Substitutions in a minibinder against a Flavobacteriales tail assembly chaperone-like protein

The target was a tail assembly chaperone E/41/14-like protein from Flavobacteriales, or possibly one domain of it. Its site combined a helical surface, carrying both hydrophobic and polar side chains, with a loop near the C-terminus.

Target sequence: MANLEAKKDTKKQVSQEVIERVGGVERLQRIELPLDDDGNDFIEVIVCIPTRATMGEYLKYNNVNPAKAQDILVKNCLLTDKEQVLADDALFLTCVSALAELIPIRQKVIKKY

Starting binder, 80 residues: SRKRRRLQENIREARRVVVEKGMDEIFIEFLDGIGERAAEAQTPKELDFTAIDLKIFARFLMRQLSDDPDALRRLRPLAQ

Folding the sequences together gives this model.
């Protein structure tokens, strides 16, 4: 659940405290999660880009309880509508897939020093 | 099933990359774990959950191996 209600344009918002905690507004993303199989209805959520620390926790926890490792990503990165997303397998699966796509992959040419 | 077989083949390829690049044992443990889940999955949804774990892992590996063109070429299809 968001710490702030949507304003003027009905967009979901998060508090300045959350923005500071996650490392700035540039680390936030809005993601639309389909509510039906045809994609005619959706819920907008706000997530943060998974950090290296969150990925480390995910990897370590996967060895202990693989069924719960994806929960770690959602619980750490999903900033709004946690209860709804965690309770609905379709929303959860879509959310985790979207978070996976937000993991930065370098596309730049790396030259030897 | 075809979905299971494809997922298992993709997990094996990721494992080969991890071994060939001499990466930490924890990465092999991760891949062996999701490989077991792929083999034991009873539903397409369980396979989807496992496939997402592989996608996450492949993207993480590409960050770790960002200066290795061979690794990136092999991992990119798994990260999609």
């Amino acid at each position: 659940m968001a710490n702030l209600e949507a304003k003027k344009d009905t967009k979901k918002q998060v508090s300045q405290e959350v923005i500071e905690r996650v490392g700035g507004v540039e680390r936030l993303q809005r993601i639309e999660l389909p509510l039906d199989d045809d994609g005619n209805d959706f819920i907008e959520v706000i997530v943060c880009i998974p950090t290296r620390a969150t990925m480390g926790e995910y990897l370590k926890y996967n060895n202990v309880n693989p069924a719960k490792a994806q929960d770690i990503l959602v619980k750490n990165c999903l900033l709004t509508d946690k209860e709804q997303v965690l309770a609905d397998d379709a929303l959860f699966l879509t959310c985790v897939s979207a978070l996976a796509e937000l993991i930065p992959i370098r596309q730049k040419v790396i030259k030897k020093y | 099933s075809r979905k299971r077989r494809r997922l298992q083949e993709n997990i094996r390829e990721a494992r080969r990359v991890v071994v060939e690049k001499g990466m930490d044992e924890i990465f092999i443990e991760f891949l062996d774990g999701i490989g077991e889940r792929a083999a034991e999955a009873q539903t397409p949804k369980e396979l989807d959950f496992t496939a997402i774990d592989l996608k996450i892992f492949a993207r993480f590996l590409m960050r770790q191996l960002s200066d290795d063109p061979d690794a990136l070429r092999r991992l990119r299809p798994l990260a999609q």

In the starting model, binder helix 3 lay against target residues including Met55, Tyr58, Leu59, Leu73 and Ala100, and reached the target's loop around Ile105. Binder helix 2 met the target between Tyr58 and Pro66.

All structures and binding effects described here were predicted by computer, and none was measured in a laboratory. Each trial made one substitution in the working design, meaning the best design up to that point, and was compared with it.

Trial 1. Arg37→Gln shortened and neutralized a side chain in binder helix 2 that rested against target Pro66. The variant scored below the working design and was dropped. It yielded no reliable model of the complex, so the idea that glutamine lacked the necessary reach or charge remained a guess.

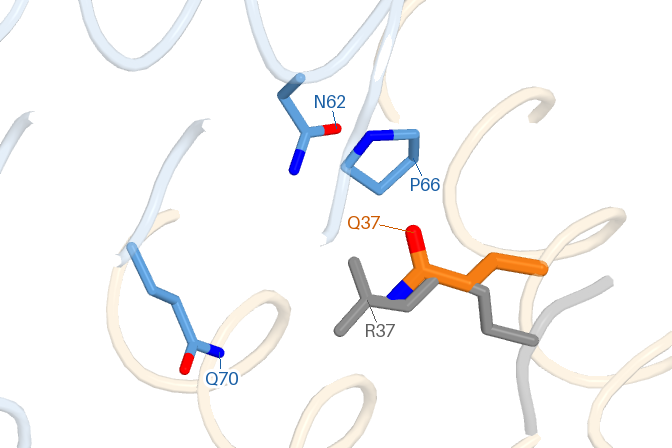
Arg37→Gln, with the old side chain in gray, the new one in orange, and target Asn62, Pro66 and Gln70 in blue. Dashes in these pictures mark polar contacts in a single prediction; the text goes by what most predictions agree on, which may be fewer bonds.

Trial 2. Lys45→Met, in binder helix 3, replaced a lysine that formed a salt bridge with target Asp89. The substitution was predicted to be harmless but no improvement, and lysine stayed. Methionine could not be placed with confidence. Since it cannot form a salt bridge, that charge pair probably contributed little overall.

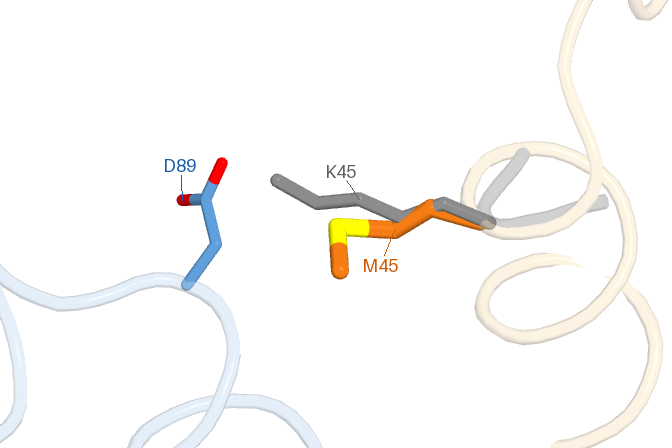
Lys45→Met beside target Asp89.

Trial 3. Ile56→Val trimmed one carbon from a residue in binder helix 3 that sat against target Tyr58, Leu73 and Ala100. This scored above the working design and was carried forward. Valine touched the same residues, so the contacts alone did not explain the gain. Possibly the smaller side chain, still branched and hydrophobic, fitted a tight space with less strain.

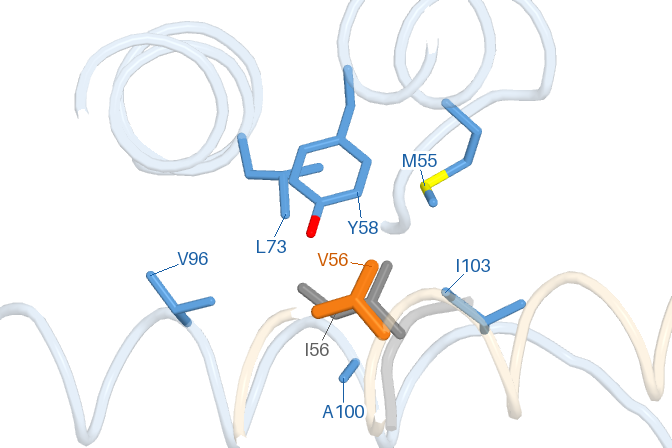
Ile56→Val among target Met55, Tyr58, Leu73, Val96, Ala100 and Ile103.

Trial 4. Leu72→Gln put a polar amide in binder helix 4, where leucine only grazed target Ile105. The change was predicted to be harmful, so leucine was retained. No dependable pose emerged. With so little direct contact at stake, leucine's hydrophobic character may have mattered for the binder's own packing.

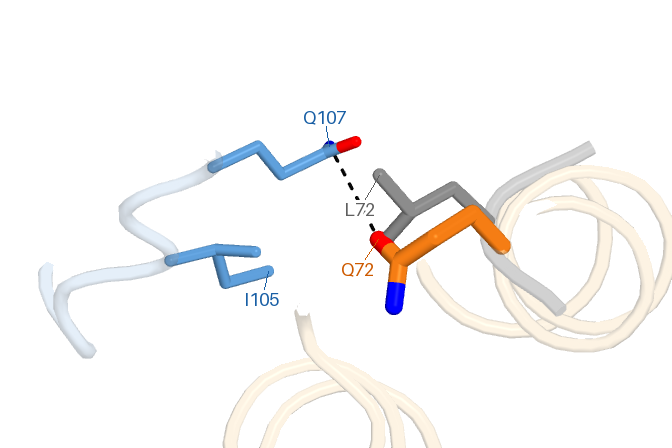
Leu72→Gln near target Ile105 and Gln107.

Trial 5. Arg63→Leu removed a positive charge from binder helix 3. The arginine lay against target Ile103 and Pro104, close to the similarly charged target Arg52. The variant scored below the working design and was set aside. Leucine touched target Ile103 and Ile105. Elsewhere, binder Phe30 lost target Tyr58, and binder Phe49 moved from target Phe92 and Leu93 to Pro66, Ala67 and Gln70. Any relief of charge repulsion was apparently outweighed, perhaps by this rearrangement.

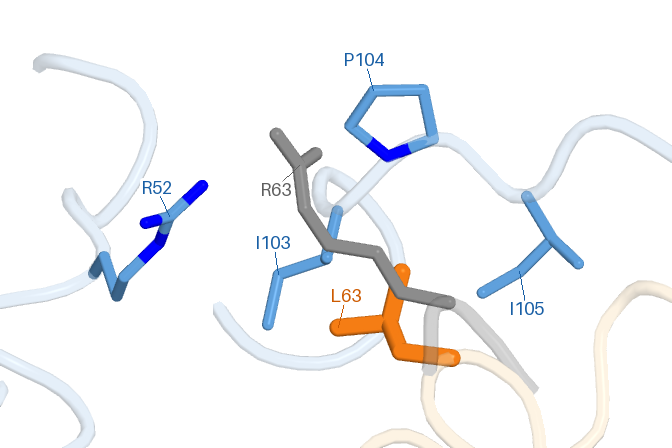
Arg63→Leu with target Arg52, Ile103, Pro104 and Ile105.

Trial 6. Phe49→Leu exchanged an aromatic ring in binder helix 3 for a smaller aliphatic group. The phenylalanine contacted target Phe92 and Leu93, while its backbone hydrogen-bonded to target Gln70. Leucine scored far below the working design and was not kept. Its contacts could not be modelled reliably, but the result suggested that hydrophobicity alone could not replace the broad, flat ring.

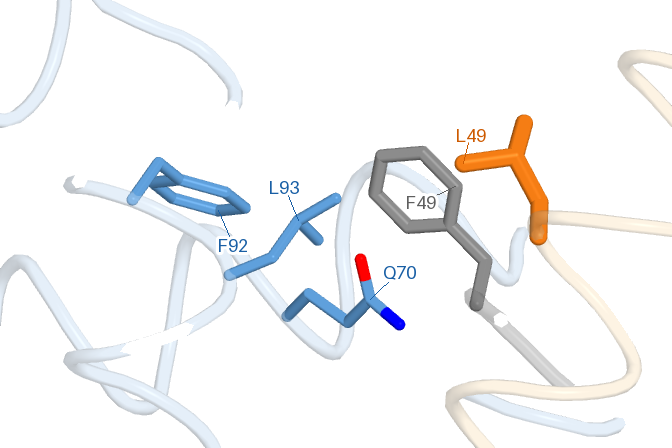
Phe49→Leu alongside target Gln70, Phe92 and Leu93.

Trial 7. Val56→Trp placed the largest side chain where the valine of binder helix 3 met target Tyr58, Leu73 and Ala100. This was predicted to be very harmful, and valine remained. The bound arrangement was uncertain. Crowding was the likely cause, since predictions at this position worsened with size, from valine to isoleucine to tryptophan.

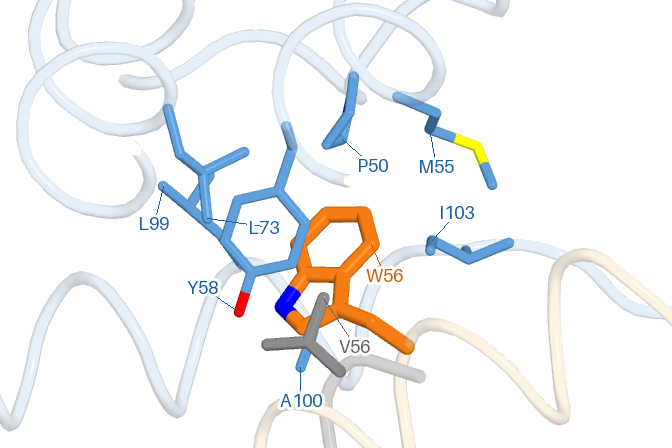
Val56→Trp amid target residues including Met55, Tyr58, Leu73 and Ala100.

Trial 8. Arg59→Lys kept the positive charge at a position in binder helix 3. The arginine hydrogen-bonded to the backbone of target Ala100, Glu101 and Ile103, and lay against those residues and Ile105. The lysine variant scored below the working design and was discarded. It gave no trustworthy pose. Arginine's guanidinium group can reach several backbone carbonyls at once, a geometry that lysine's single amine probably could not reproduce.

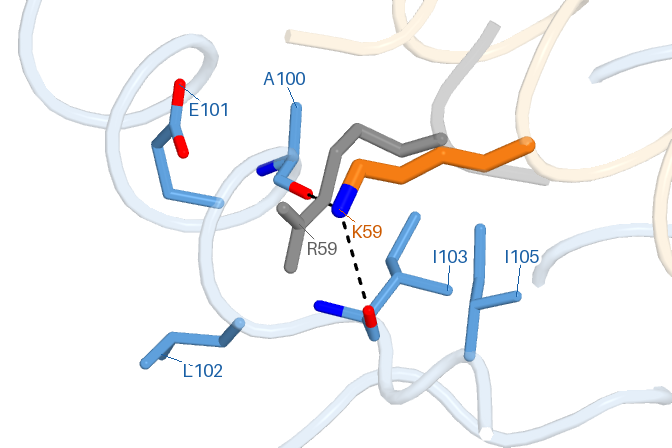
Arg59→Lys next to target Ala100, Glu101, Leu102, Ile103 and Ile105.

Trial 9. Phe30→Val reduced a side chain in binder helix 2 that touched target Tyr58, Leu59 and Asn62. The substitution was predicted to be helpful and joined Val56 in the working design. Valine kept only the Asn62 contact, but target Asn63 gained hydrogen bonds from binder Arg37 and the backbone of binder Glu29. Binder Phe49 traded target Phe92 for Pro66, while binder Asp53 lost a hydrogen bond to target Asn62 and its packing against Gln70. Removing the ring may have let helix 2 settle more favorably beside the target's asparagines.

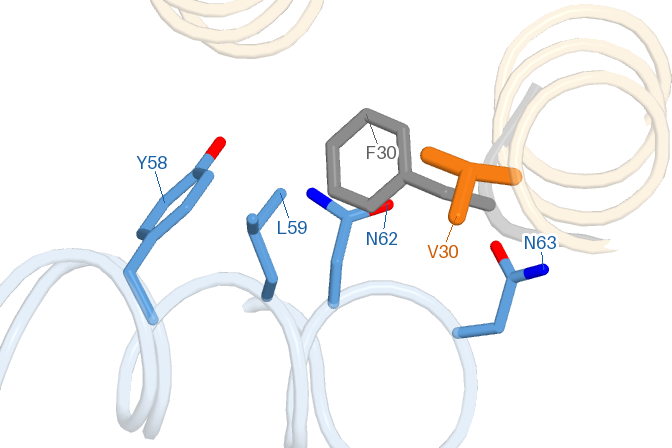
Phe30→Val with target Tyr58, Leu59, Asn62 and Asn63.

Trial 10. Ser66→Pro altered the binder loop after helix 3, where serine hydrogen-bonded to the backbone of target Arg106. Proline scored below the working design, so serine stayed. The proline backbone bonded to target Gln107 instead, and binder Asp67 gained a salt bridge with target Lys108, while binder Arg59 lost its packing against target Ala100. Proline has neither a hydroxyl nor a backbone NH and restricts loop shape, costs that the new contacts apparently did not repay.

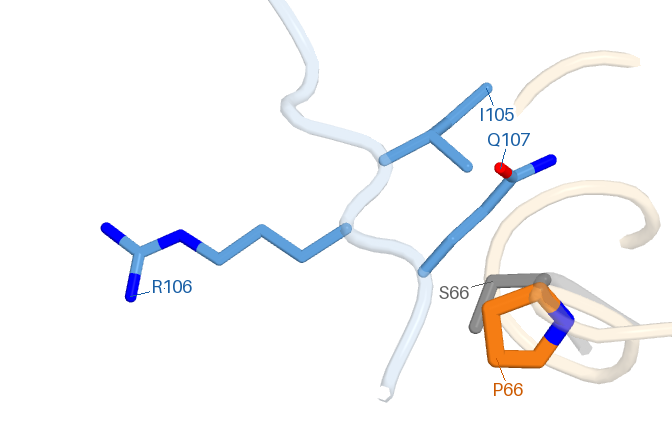
Ser66→Pro beside target Ile105, Arg106 and Gln107.

Trial 11. Met62→Ile introduced a branched side chain in binder helix 3, where methionine leaned on target Ile105. The variant scored far below the working design and was dropped. No reliable structure was available to show why. Isoleucine is shorter and branches next to the backbone, so it may have been unable to follow methionine's flexible path to the target loop.

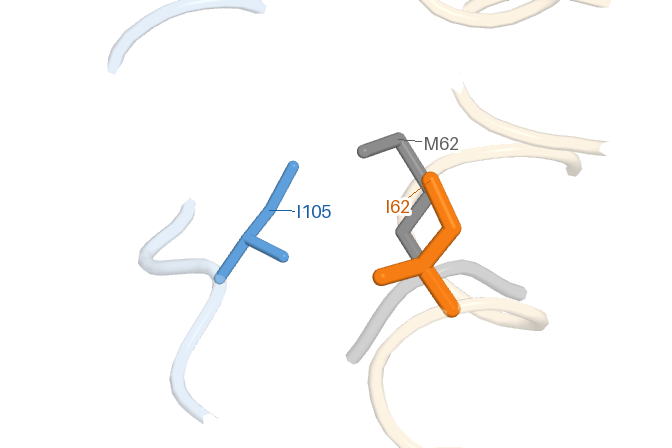
Met62→Ile next to target Ile105.

Trial 12. Phe49→Ala removed the ring in binder helix 3 that by then lay against target Pro66, Ala67 and Gln70. The change was predicted to be harmful and was not adopted. Alanine preserved the backbone hydrogen bond to target Gln70 but none of the ring's packing, which was the likely cost. Binder Ile52 also gained contact with target Ser97, and binder Arg63 lost a hydrogen bond to the backbone of target Pro104.

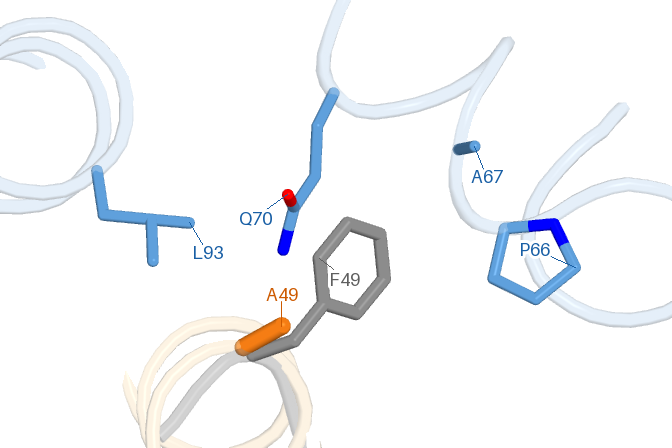
Phe49→Ala with target Pro66, Ala67, Gln70 and Leu93.

Trial 13. Phe49→Val put a small branched side chain in place of the same binder ring on target Pro66, Ala67 and Gln70. This scored far below the working design, and phenylalanine stayed. Valine kept the backbone bond to target Gln70 but packed against Leu93. Binder Arg37 lost its hydrogen bond to target Asn63, while binder Asp67 gained packing and a salt bridge with target Lys108. Because alanine cost less than valine or, in an earlier design, leucine, shape seemed to matter more here than hydrophobic bulk.

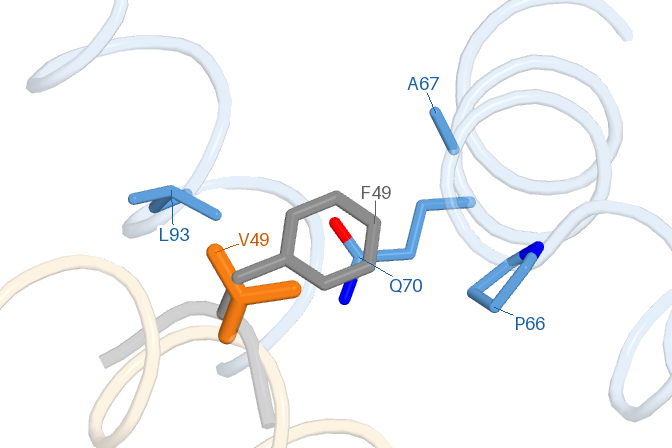
Phe49→Val near target Pro66, Ala67, Gln70 and Leu93.

Trial 14. Arg37→Ala cut back the arginine in binder helix 2, which now hydrogen-bonded to target Asn63 and to the side chain and backbone of Asn62, besides touching Pro66. Alanine was predicted to be very harmful and was rejected. Its placement was uncertain, but a methyl group cannot make those bonds. Together with the glutamine result, this pointed to a need for arginine's length and hydrogen-bond donors.

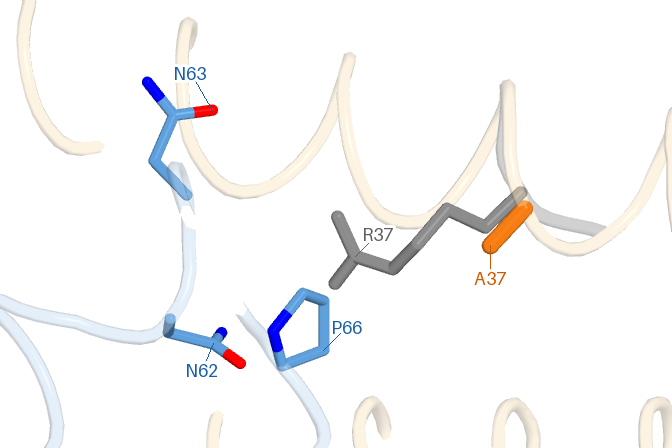
Arg37→Ala alongside target Asn62, Asn63 and Pro66.

Trial 15. Leu72→Val shortened the residue in binder helix 4 that at this stage rested on target Gln107. The variant scored about level with the working design, which kept leucine. Valine only brushed target Gln107, suggesting that this contact mattered little. Unlike glutamine, valine may have preserved enough hydrophobic character for the position.

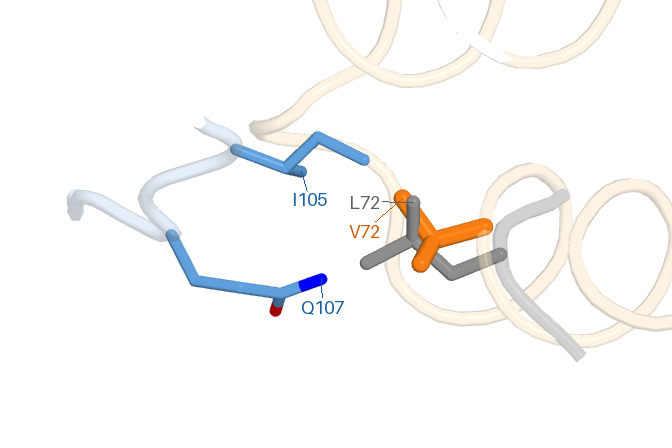
Leu72→Val with target Ile105 and Gln107.

Trial 16. Leu72→Phe enlarged the same helix 4 side chain of the binder, which touched target Gln107. The substitution was predicted to be harmful and was left out. Phenylalanine reached both Ile105 and Gln107 on the target, but binder Arg63 lost its hydrogen bond to the backbone of target Pro104. The ring may have disturbed the fit along the loop even while adding contact.

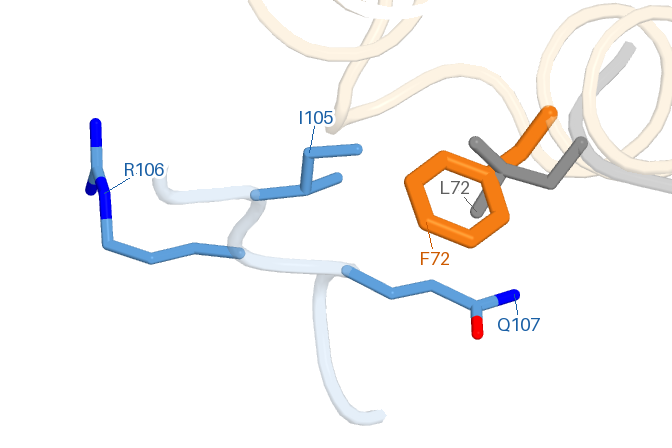
Leu72→Phe beside target Ile105, Arg106 and Gln107.

Trial 17. Arg63→Ser put a small polar residue in binder helix 3, where arginine hydrogen-bonded to the backbone of target Pro104. The variant scored far above the working design and replaced it. Serine made only glancing contact with target Ile103, Pro104 and Ile105. Further along the helix, binder Asp53 regained packing against target Gln70, and binder Lys55 gained it against target Ser97 and Ala100. Since leucine had also removed the charge, in an earlier design and without benefit, serine's small size or polarity probably helped the helix seat better.

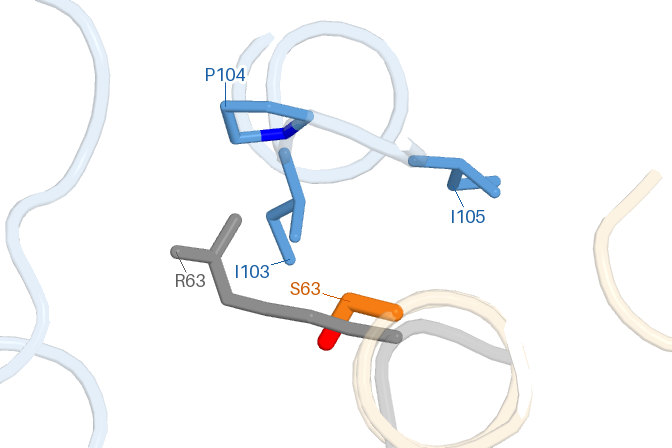
Arg63→Ser near target Ile103, Pro104 and Ile105.

Trial 18. Phe60→Lys introduced a charge in binder helix 3, where the ring lay against target Met55 and Leu59. Lysine scored far below the working design, so phenylalanine was retained. The lysine scarcely reached target Met55. Binder Val30 gained contact with target Leu59, but binder Arg37 lost its bond to target Asn63, and binder Lys55 and Ser66 lost packing against target Ser97 and Arg106, respectively. A charged group probably suited this hydrophobic patch poorly, with effects that spread across the interface.

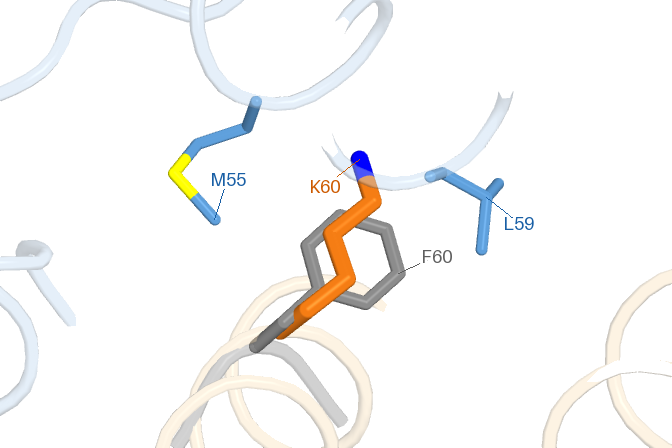
Phe60→Lys with target Met55 and Leu59.

The best design overall came from trial 17 and carried Phe30→Val, Ile56→Val and Arg63→Ser. It scored far above the start, and its interface was modelled with confidence.

Final binder: SRKRRRLQENIREARRVVVEKGMDEIFIEVLDGIGERAAEAQTPKELDFTAIDLKVFARFLMSQLSDDPDALRRLRPLAQ

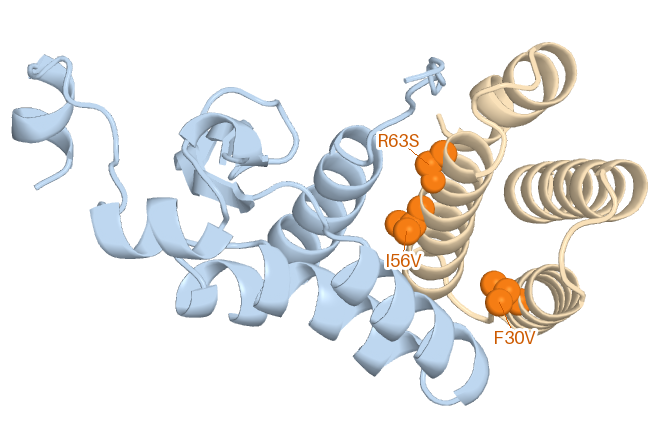
The whole final complex, with the target in pale blue, the binder in pale orange, and side chains that differ from the start as orange spheres.

For this target, the predictions favored an interface carried mainly by binder helix 3. Its preferred hydrophobic residues were aromatic Phe49 against target Pro66, Ala67 and Gln70, compact Val56 against target Tyr58, Leu73 and Ala100, Phe60 on target Met55 and Leu59, and flexible Met62 on target Ile105. Arginine was favored at binder position 37, bonding to target Asn62 and Asn63, and at 59, bonding to the target backbone at Glu101 and Ile103. The salt bridge from binder Lys45 appeared dispensable.

Elsewhere on the binder, the predictions favored modest side chains: valine at 30, serine at 63 and 66, and leucine or valine at 72. They argued against bulk at 30, 56 and 63, aliphatic replacements at 49, lysine at 59 or 60, shorter residues at 37, isoleucine at 62, proline at 66, and glutamine or phenylalanine at 72. The best predicted binding came from keeping the aromatic and arginine anchors while trimming the side chains that seemed to crowd them.